User: The target is ribonuclease VapC from the Terrabacteria group.

Target sequence: MAPPLIVLDTTVLVDLLRGFDASRQFVDALDRRITCSEVTRVELLQGMRPHERSRTERLLSIVHWVPVDEGIARHAGMLGRRFRQSHSGIGAVDLIVAATALELQAPLATHNVRHFPMFKGLQPPY

Starting minibinder sequence: MSEEEEDYEDLEEVIRKYREFLRELAKTQPPEILAYTVYALFSGYLFGKARATGDFRRASERIERILSSPIKEIIELLEKYLD

Here is the predicted structure of the unmutated complex.
Amino acid sequence: MAPPLIVLDTTVLVDLLRGFDASRQFVDALDRRITCSEVTRVELLQGMRPHERSRTERLLSIVHWVPVDEGIARHAGMLGRRFRQSHSGIGAVDLIVAATALELQAPLATHNVRHFPMFKGLQPPY
Amino acid sequence: MSEEEEDYEDLEEVIRKYREFLRELAKTQPPEILAYTVYALFSGYLFGKARATGDFRRASERIERILSSPIKEIIELLEKYLD
């Protein structure tokens, strides 16, 4: 039986890439398959420091990547309609990440908790 | 300018704004996935503009209109702007 999924956003992946101890402890304790949107892959690559290429590629190789399919795109639009009027900090990529987690019925791990009001009671993972 | 022309111009602006992001995504993803990604980014773009004007109802109406459009139109626009 495959393990359940957890979706991580860019904030958690950057911590892992940069060697932040709490992020490694969090991931080491997970009994869930590490999962990210393909948009998170792009954000990570765009923010990559020059000497991080090898570590970045290694991190990318262990993540389960989810493309933005029609269902996710439509769900992201609906979330934008419902939440962006009242929550001005939510970016377009945040909506895609949120839609991905909801479509997969998976929890979300992020430090940008204010950007994800659709996940009630969400707390930073560390 | 008609509403369709305004929608088309804003889609073009979204593609230009995210050009390098979309080029990177295109390295591993097919055109259909890029188009769905553009659609999602367009929603964010329109609600970003709506925060400045307060006109969220109009933003919602425009997003619903794009939702009913064939994805093929967005793919053709991507081909034009991503080279």

Advisor: All structures and outcomes here are computed predictions, plausible but not verified by measurement.

User: Say we engineer G48S into the binder. Gain, loss, or no real change in binding?

Advisor: A large predicted loss. G48, in the binder's second helix, only grazes the target's R84. With serine there, the model cannot place the binder reliably, and so faint an original contact does not explain why. The starting design remains the incumbent.

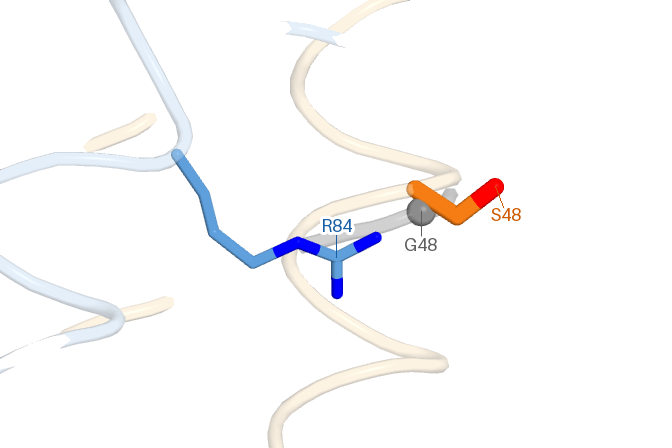
G48S near the target's R84, overlaid on the incumbent's pose, with the old side chain gray, the new one orange and target residues blue. These views use one predicted model apiece and draw its polar contacts as dashes; the description keeps to bonds found in a majority of the models.

User: Does F47E strengthen the binding of the binder to the target?

Advisor: No, predicted binding gets much weaker, and no trustworthy arrangement of the complex emerges. The binder's F47, also in helix 2, lies against the target's G80, R81 and R84. Glutamate might seem a natural partner for arginines, but it probably cannot replace a broad ring covering the exposed backbone at glycine and the arginines' hydrocarbon stems.

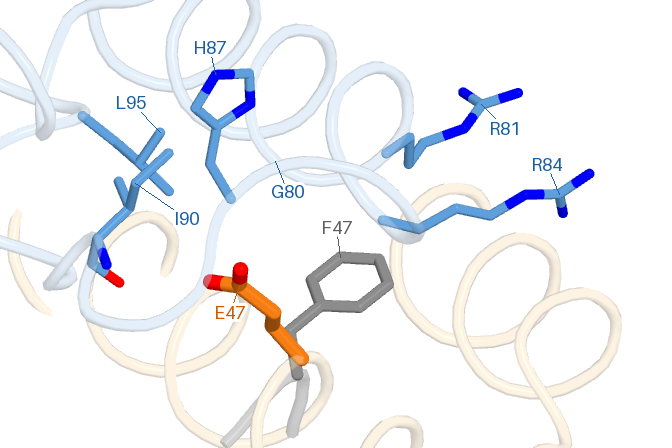
F47E with the target's G80, R81, R84, H87, I90 and L95.

User: Does Y36F favour binding or disfavour it?

Advisor: It disfavours it in the prediction. The binder's Y36, in helix 2, rests against the target's V68, D69, E70 and A73 and hydrogen bonds to E70. With phenylalanine the binder docks differently, putting the ring against G77, G80, R81 and R84. This suggests that the tyrosine hydroxyl helps set the binder's position.

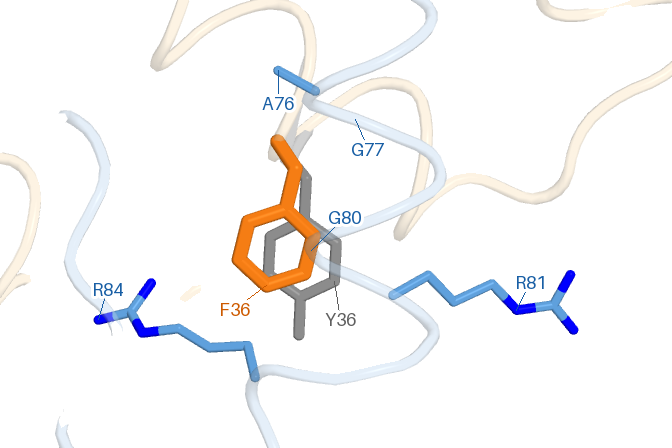
Y36F with the target's A76, G77, G80, R81 and R84, the incumbent overlaid on the variant's pose.

User: Say we put G44A into the binder. Gain, loss, or no real change?

Advisor: A predicted gain. This helix 2 position keeps its backbone hydrogen bond to the target's R84, and the added methyl group reaches the target's A92. It probably fills a small gap, and alanine also suits a helix better than glycine does. G44A joins the incumbent.

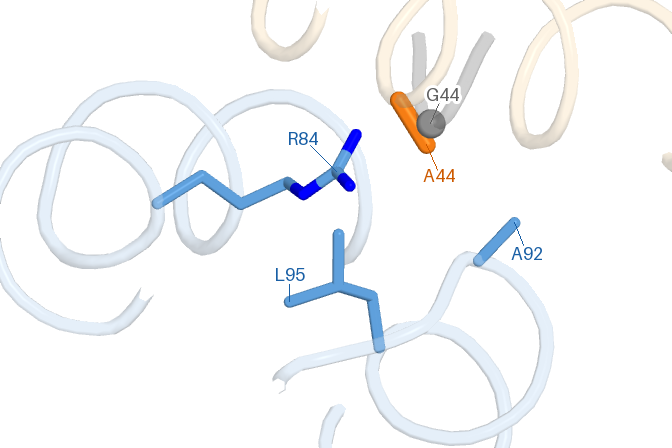
G44A with the target's R84, A92 and L95.

User: Does I33S strengthen binding?

Advisor: Yes, it is predicted to. The binder's I33, early in helix 2, leans on P67 and V68 in a target loop. Serine gives up that packing and hydrogen bonds to the backbone of V68. An accessible loop backbone seems better served by a small polar partner than by hydrophobic bulk. The incumbent now carries G44A and I33S.

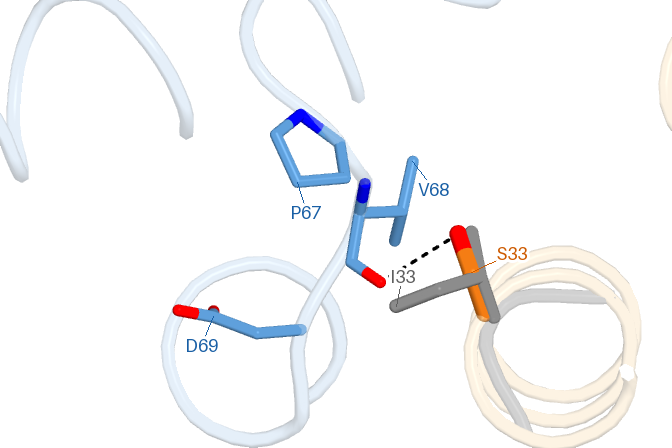
I33S with the target's P67, V68 and D69.

User: Is F21H favourable or unfavourable for binding?

Advisor: Strongly unfavourable, according to the model. In the incumbent, F21 of the binder's first helix nestles among the target's V39, V42 and V93. Histidine retains V42 and hydrogen bonds to Q46, but loses V39 and V93. The new bond apparently cannot compensate for leaving this greasy valine patch less well covered.

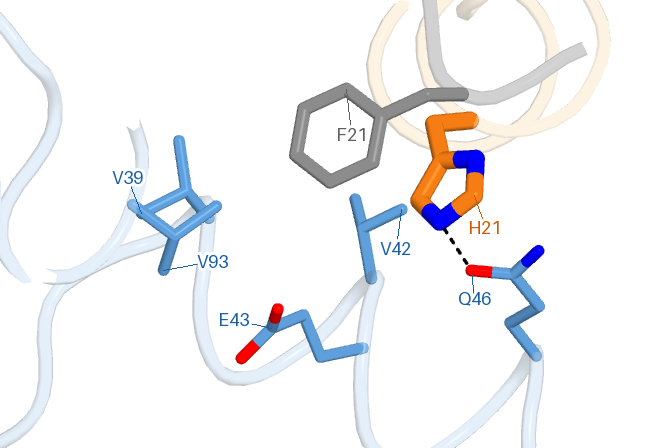
F21H with the target's V39, V42, E43, Q46 and V93.

User: Suppose the binder gets E20T. Gain, loss, or no real change?

Advisor: No real change is predicted. Both glutamate and threonine at this helix 1 position merely brush the target's Q46, so little seems to depend on it. Elsewhere, the bond from the binder's Y36 to the target's E70 disappears without evident cost, so that bond may not be essential by itself. The incumbent stands.

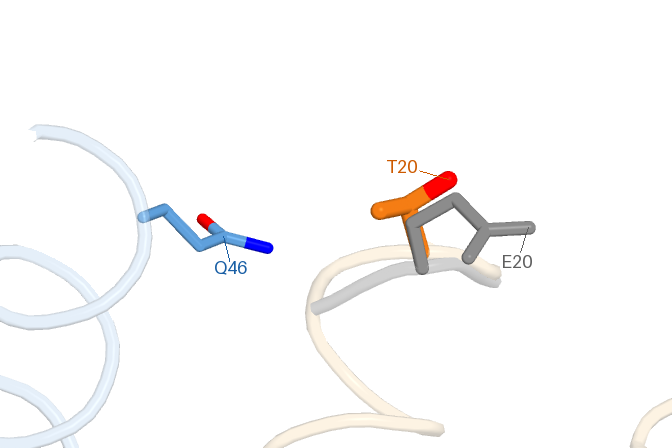
E20T with the target's Q46.

User: Does G48I make the binder hold the target more tightly?

Advisor: No, predicted binding stays about the same. Isoleucine settles against the target's R84, which glycine hardly reaches, but the added contact brings no clear benefit and is not kept. Simple crowding is therefore a poor explanation for the serine result, although serine was tried before G44A and I33S were in place.

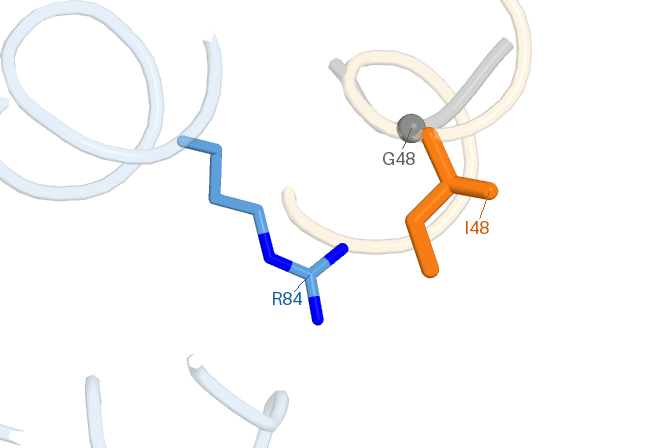
G48I with the target's R84.

User: Does F21D favour binding or disfavour it?

Advisor: It heavily disfavours it in the model. Like histidine, aspartate touches the target's V42 and hydrogen bonds to Q46 while abandoning V39 and V93. A short, charged side chain is costly to bury, and is probably a poor substitute for phenylalanine against these valines.

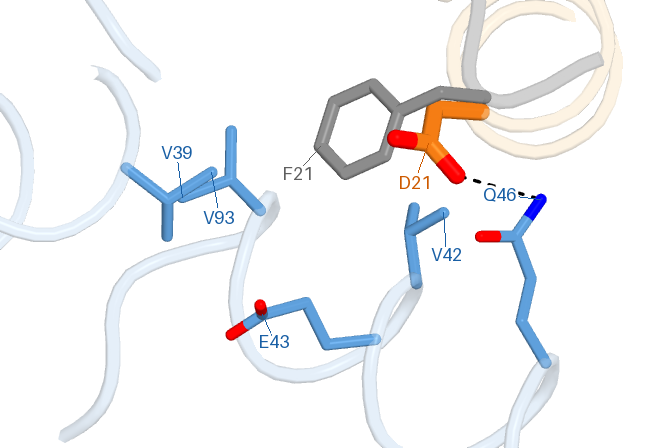
F21D with the target's V39, V42, E43, Q46 and V93.

User: Say we introduce F56S. Gain, loss, or no real change?

Advisor: No real change is expected. F56, in the binder's third helix, lies against the target's Q85, and serine leaves only a glancing touch. Unlike the ring at 21, this one meets a polar side chain and seems to contribute little. The incumbent keeps F56.

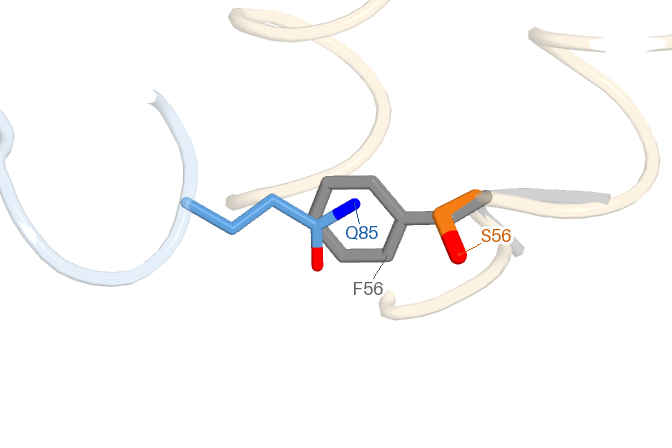
F56S with the target's Q85.

User: Does L67F strengthen binding?

Advisor: Yes, it strengthens predicted binding. The binder's L67, in helix 3, contacts the target's R74, and phenylalanine keeps that contact while extending to E70. The wider ring plausibly covers more of these long side chains, and aromatic faces pair well with arginine. L67F joins G44A and I33S in the incumbent.

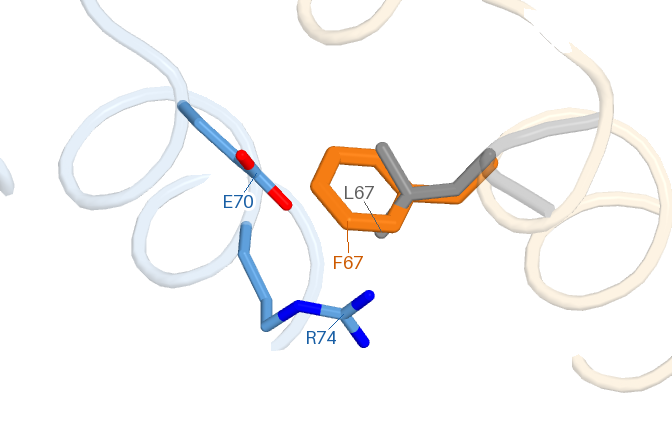
L67F with the target's E70 and R74.

User: Does Y36K work for binding or against it?

Advisor: Strongly against it, in the prediction. The model finds no dependable way to dock this variant. Lysine could in principle pair with the target's D69 or E70, but a thin, flexible chain probably cannot reproduce the way tyrosine spreads across the surface from V68 to A73.

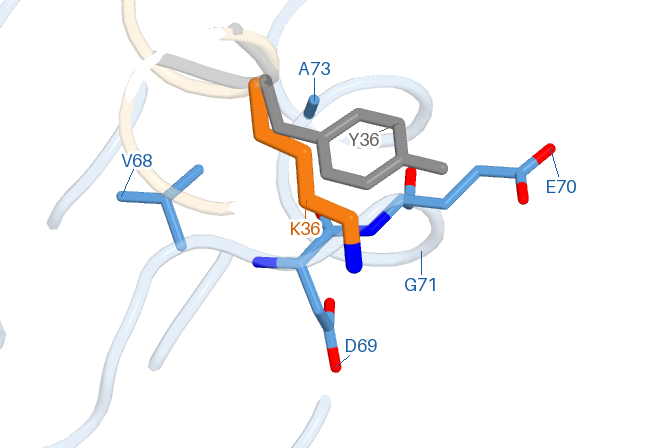
Y36K, overlaid on the incumbent's pose, with the target's V68, D69, E70, G71 and A73.

User: Say we engineer in F47Y. Gain, loss, or no real change?

Advisor: No real change in computed binding. Tyrosine covers the target's G80, R81 and R84 just as phenylalanine does. The shared ring appears to be what matters, with the hydroxyl tolerated but unrewarded. F47 stays in the incumbent.

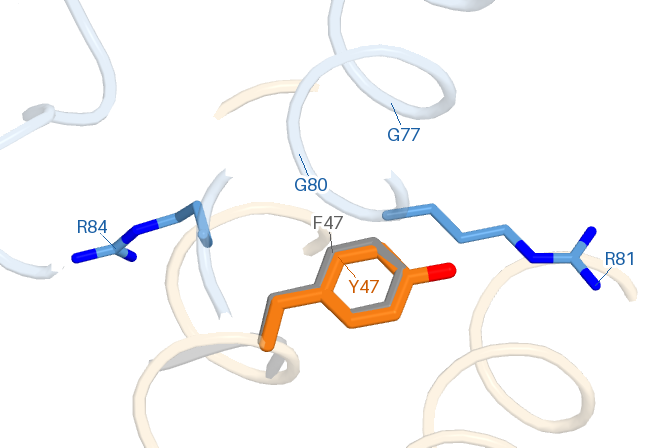
F47Y with the target's G77, G80, R81 and R84.

User: Does F47P strengthen the binder's grip?

Advisor: No, predicted binding gets weaker. Proline still touches the target's R84 but loses G80 and R81. The binder's I63 now meets R81 and its E64 forms a salt bridge with it, though these do not make up the difference. The missing ring is a likely cause, and proline may also strain helix 2.

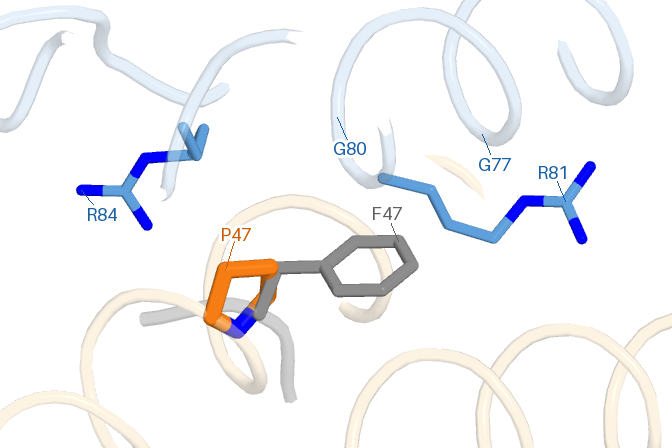
F47P with the target's G77, G80, R81 and R84.

User: Does Q29R favour binding or disfavour it?

Advisor: The model disfavours it sharply. Q29, in the loop between the binder's first two helices, rests against the target's E38 and hydrogen bonds to it. Arginine makes a salt bridge with E38 and also reaches P67, but the binder's L25 loses its contact with E38. The longer side chain may disturb the local fit, though the contacts hardly account for so large a drop.

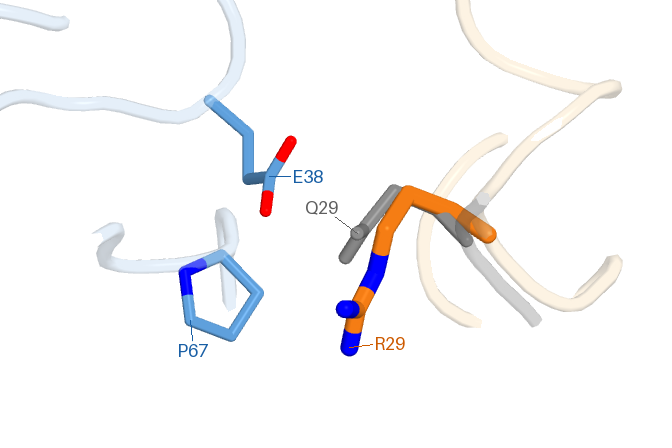
Q29R with the target's E38 and P67.

User: Suppose we make S43H. Gain, loss, or no real change?

Advisor: A large computed loss. The binder's S43, in helix 2, just skims the target's G77. Histidine presses against that glycine, while the binder's F47 loses contact with the target's R84. The two helices probably sit too close here for a bulky side chain, which would disrupt the packing one turn along.

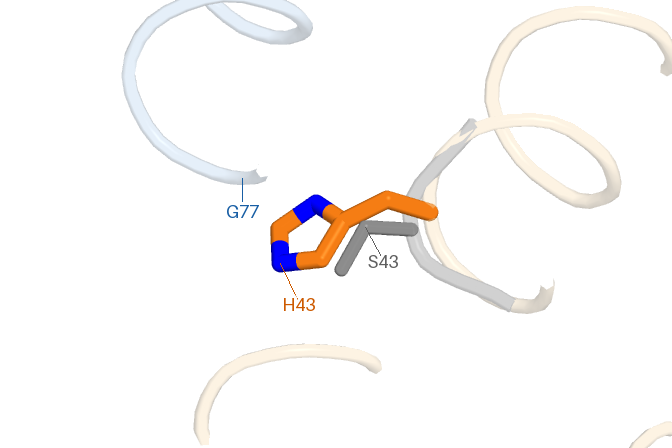
S43H with the target's G77.

User: Does Y36S strengthen binding?

Advisor: No, binding is predicted to be far weaker, and the binder's placement becomes uncertain. Serine has a hydroxyl but is probably too short to reach across the target's V68, D69, E70 and A73. Together with the phenylalanine and lysine results, this suggests that the site wants both the ring and its polar tip.

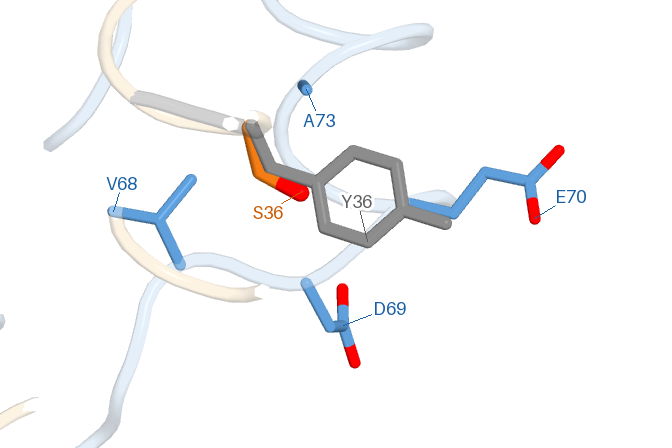
Y36S, overlaid on the incumbent's pose, with the target's V68, D69, E70 and A73.

User: Is F21Y favourable or unfavourable for binding?

Advisor: Strongly unfavourable, as modelled. Tyrosine keeps the contacts with the target's V39, V42 and V93 and adds a hydrogen bond to the backbone of V39, so the contacts alone do not explain the loss. One possibility is that burying a polar group among the valines costs more than the bond returns, which would also fit histidine and aspartate.

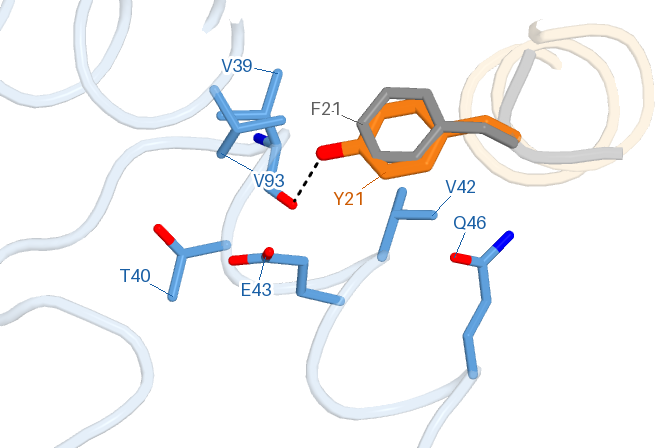
F21Y with the target's V39, T40, V42, E43, Q46 and V93.

User: Which design is best overall?

Advisor: The incumbent carrying I33S, G44A and L67F, which is predicted to bind far better than the starting design and has a confidently modelled interface.

Its sequence is: MSEEEEDYEDLEEVIRKYREFLRELAKTQPPESLAYTVYALFSAYLFGKARATGDFRRASERIERIFSSPIKEIIELLEKYLD

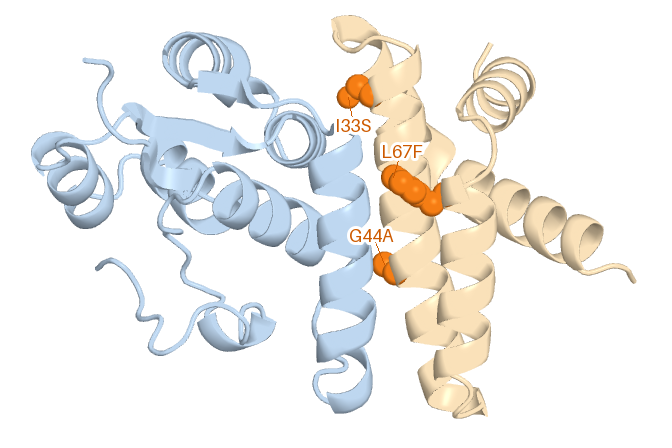
The whole final complex, with the target pale blue, the binder pale orange and the side chains that differ from the start as orange spheres.

User: What does this target want from a binder?

Advisor: The predictions favour an interface built on aromatic side chains at binder positions 21, 36 and 47. Position 21 wants a nonpolar ring against the target's V39, V42 and V93. Position 36 wants tyrosine across V68, D69, E70 and A73. Position 47 accepts phenylalanine or tyrosine over G80, R81 and R84.

Around these, the model prefers serine at 33 to bond with the target's V68 backbone, alanine at 44 to meet A92, and phenylalanine at 67 to cover E70 and R74. It also favours keeping glutamine at 29 beside E38 and a small residue at 43 opposite G77. Binder positions 20 and 56 look permissive, on one mutation each, while 48 tolerates isoleucine but fares badly with serine in the starting design.

The predictions argue against polar groups at 21, bulk at 43, arginine at 29, and trading the rings at 36 or 47 for charges that merely look complementary. A new hydrogen bond or salt bridge is no guarantee of better predicted binding, particularly when it comes at the expense of close packing.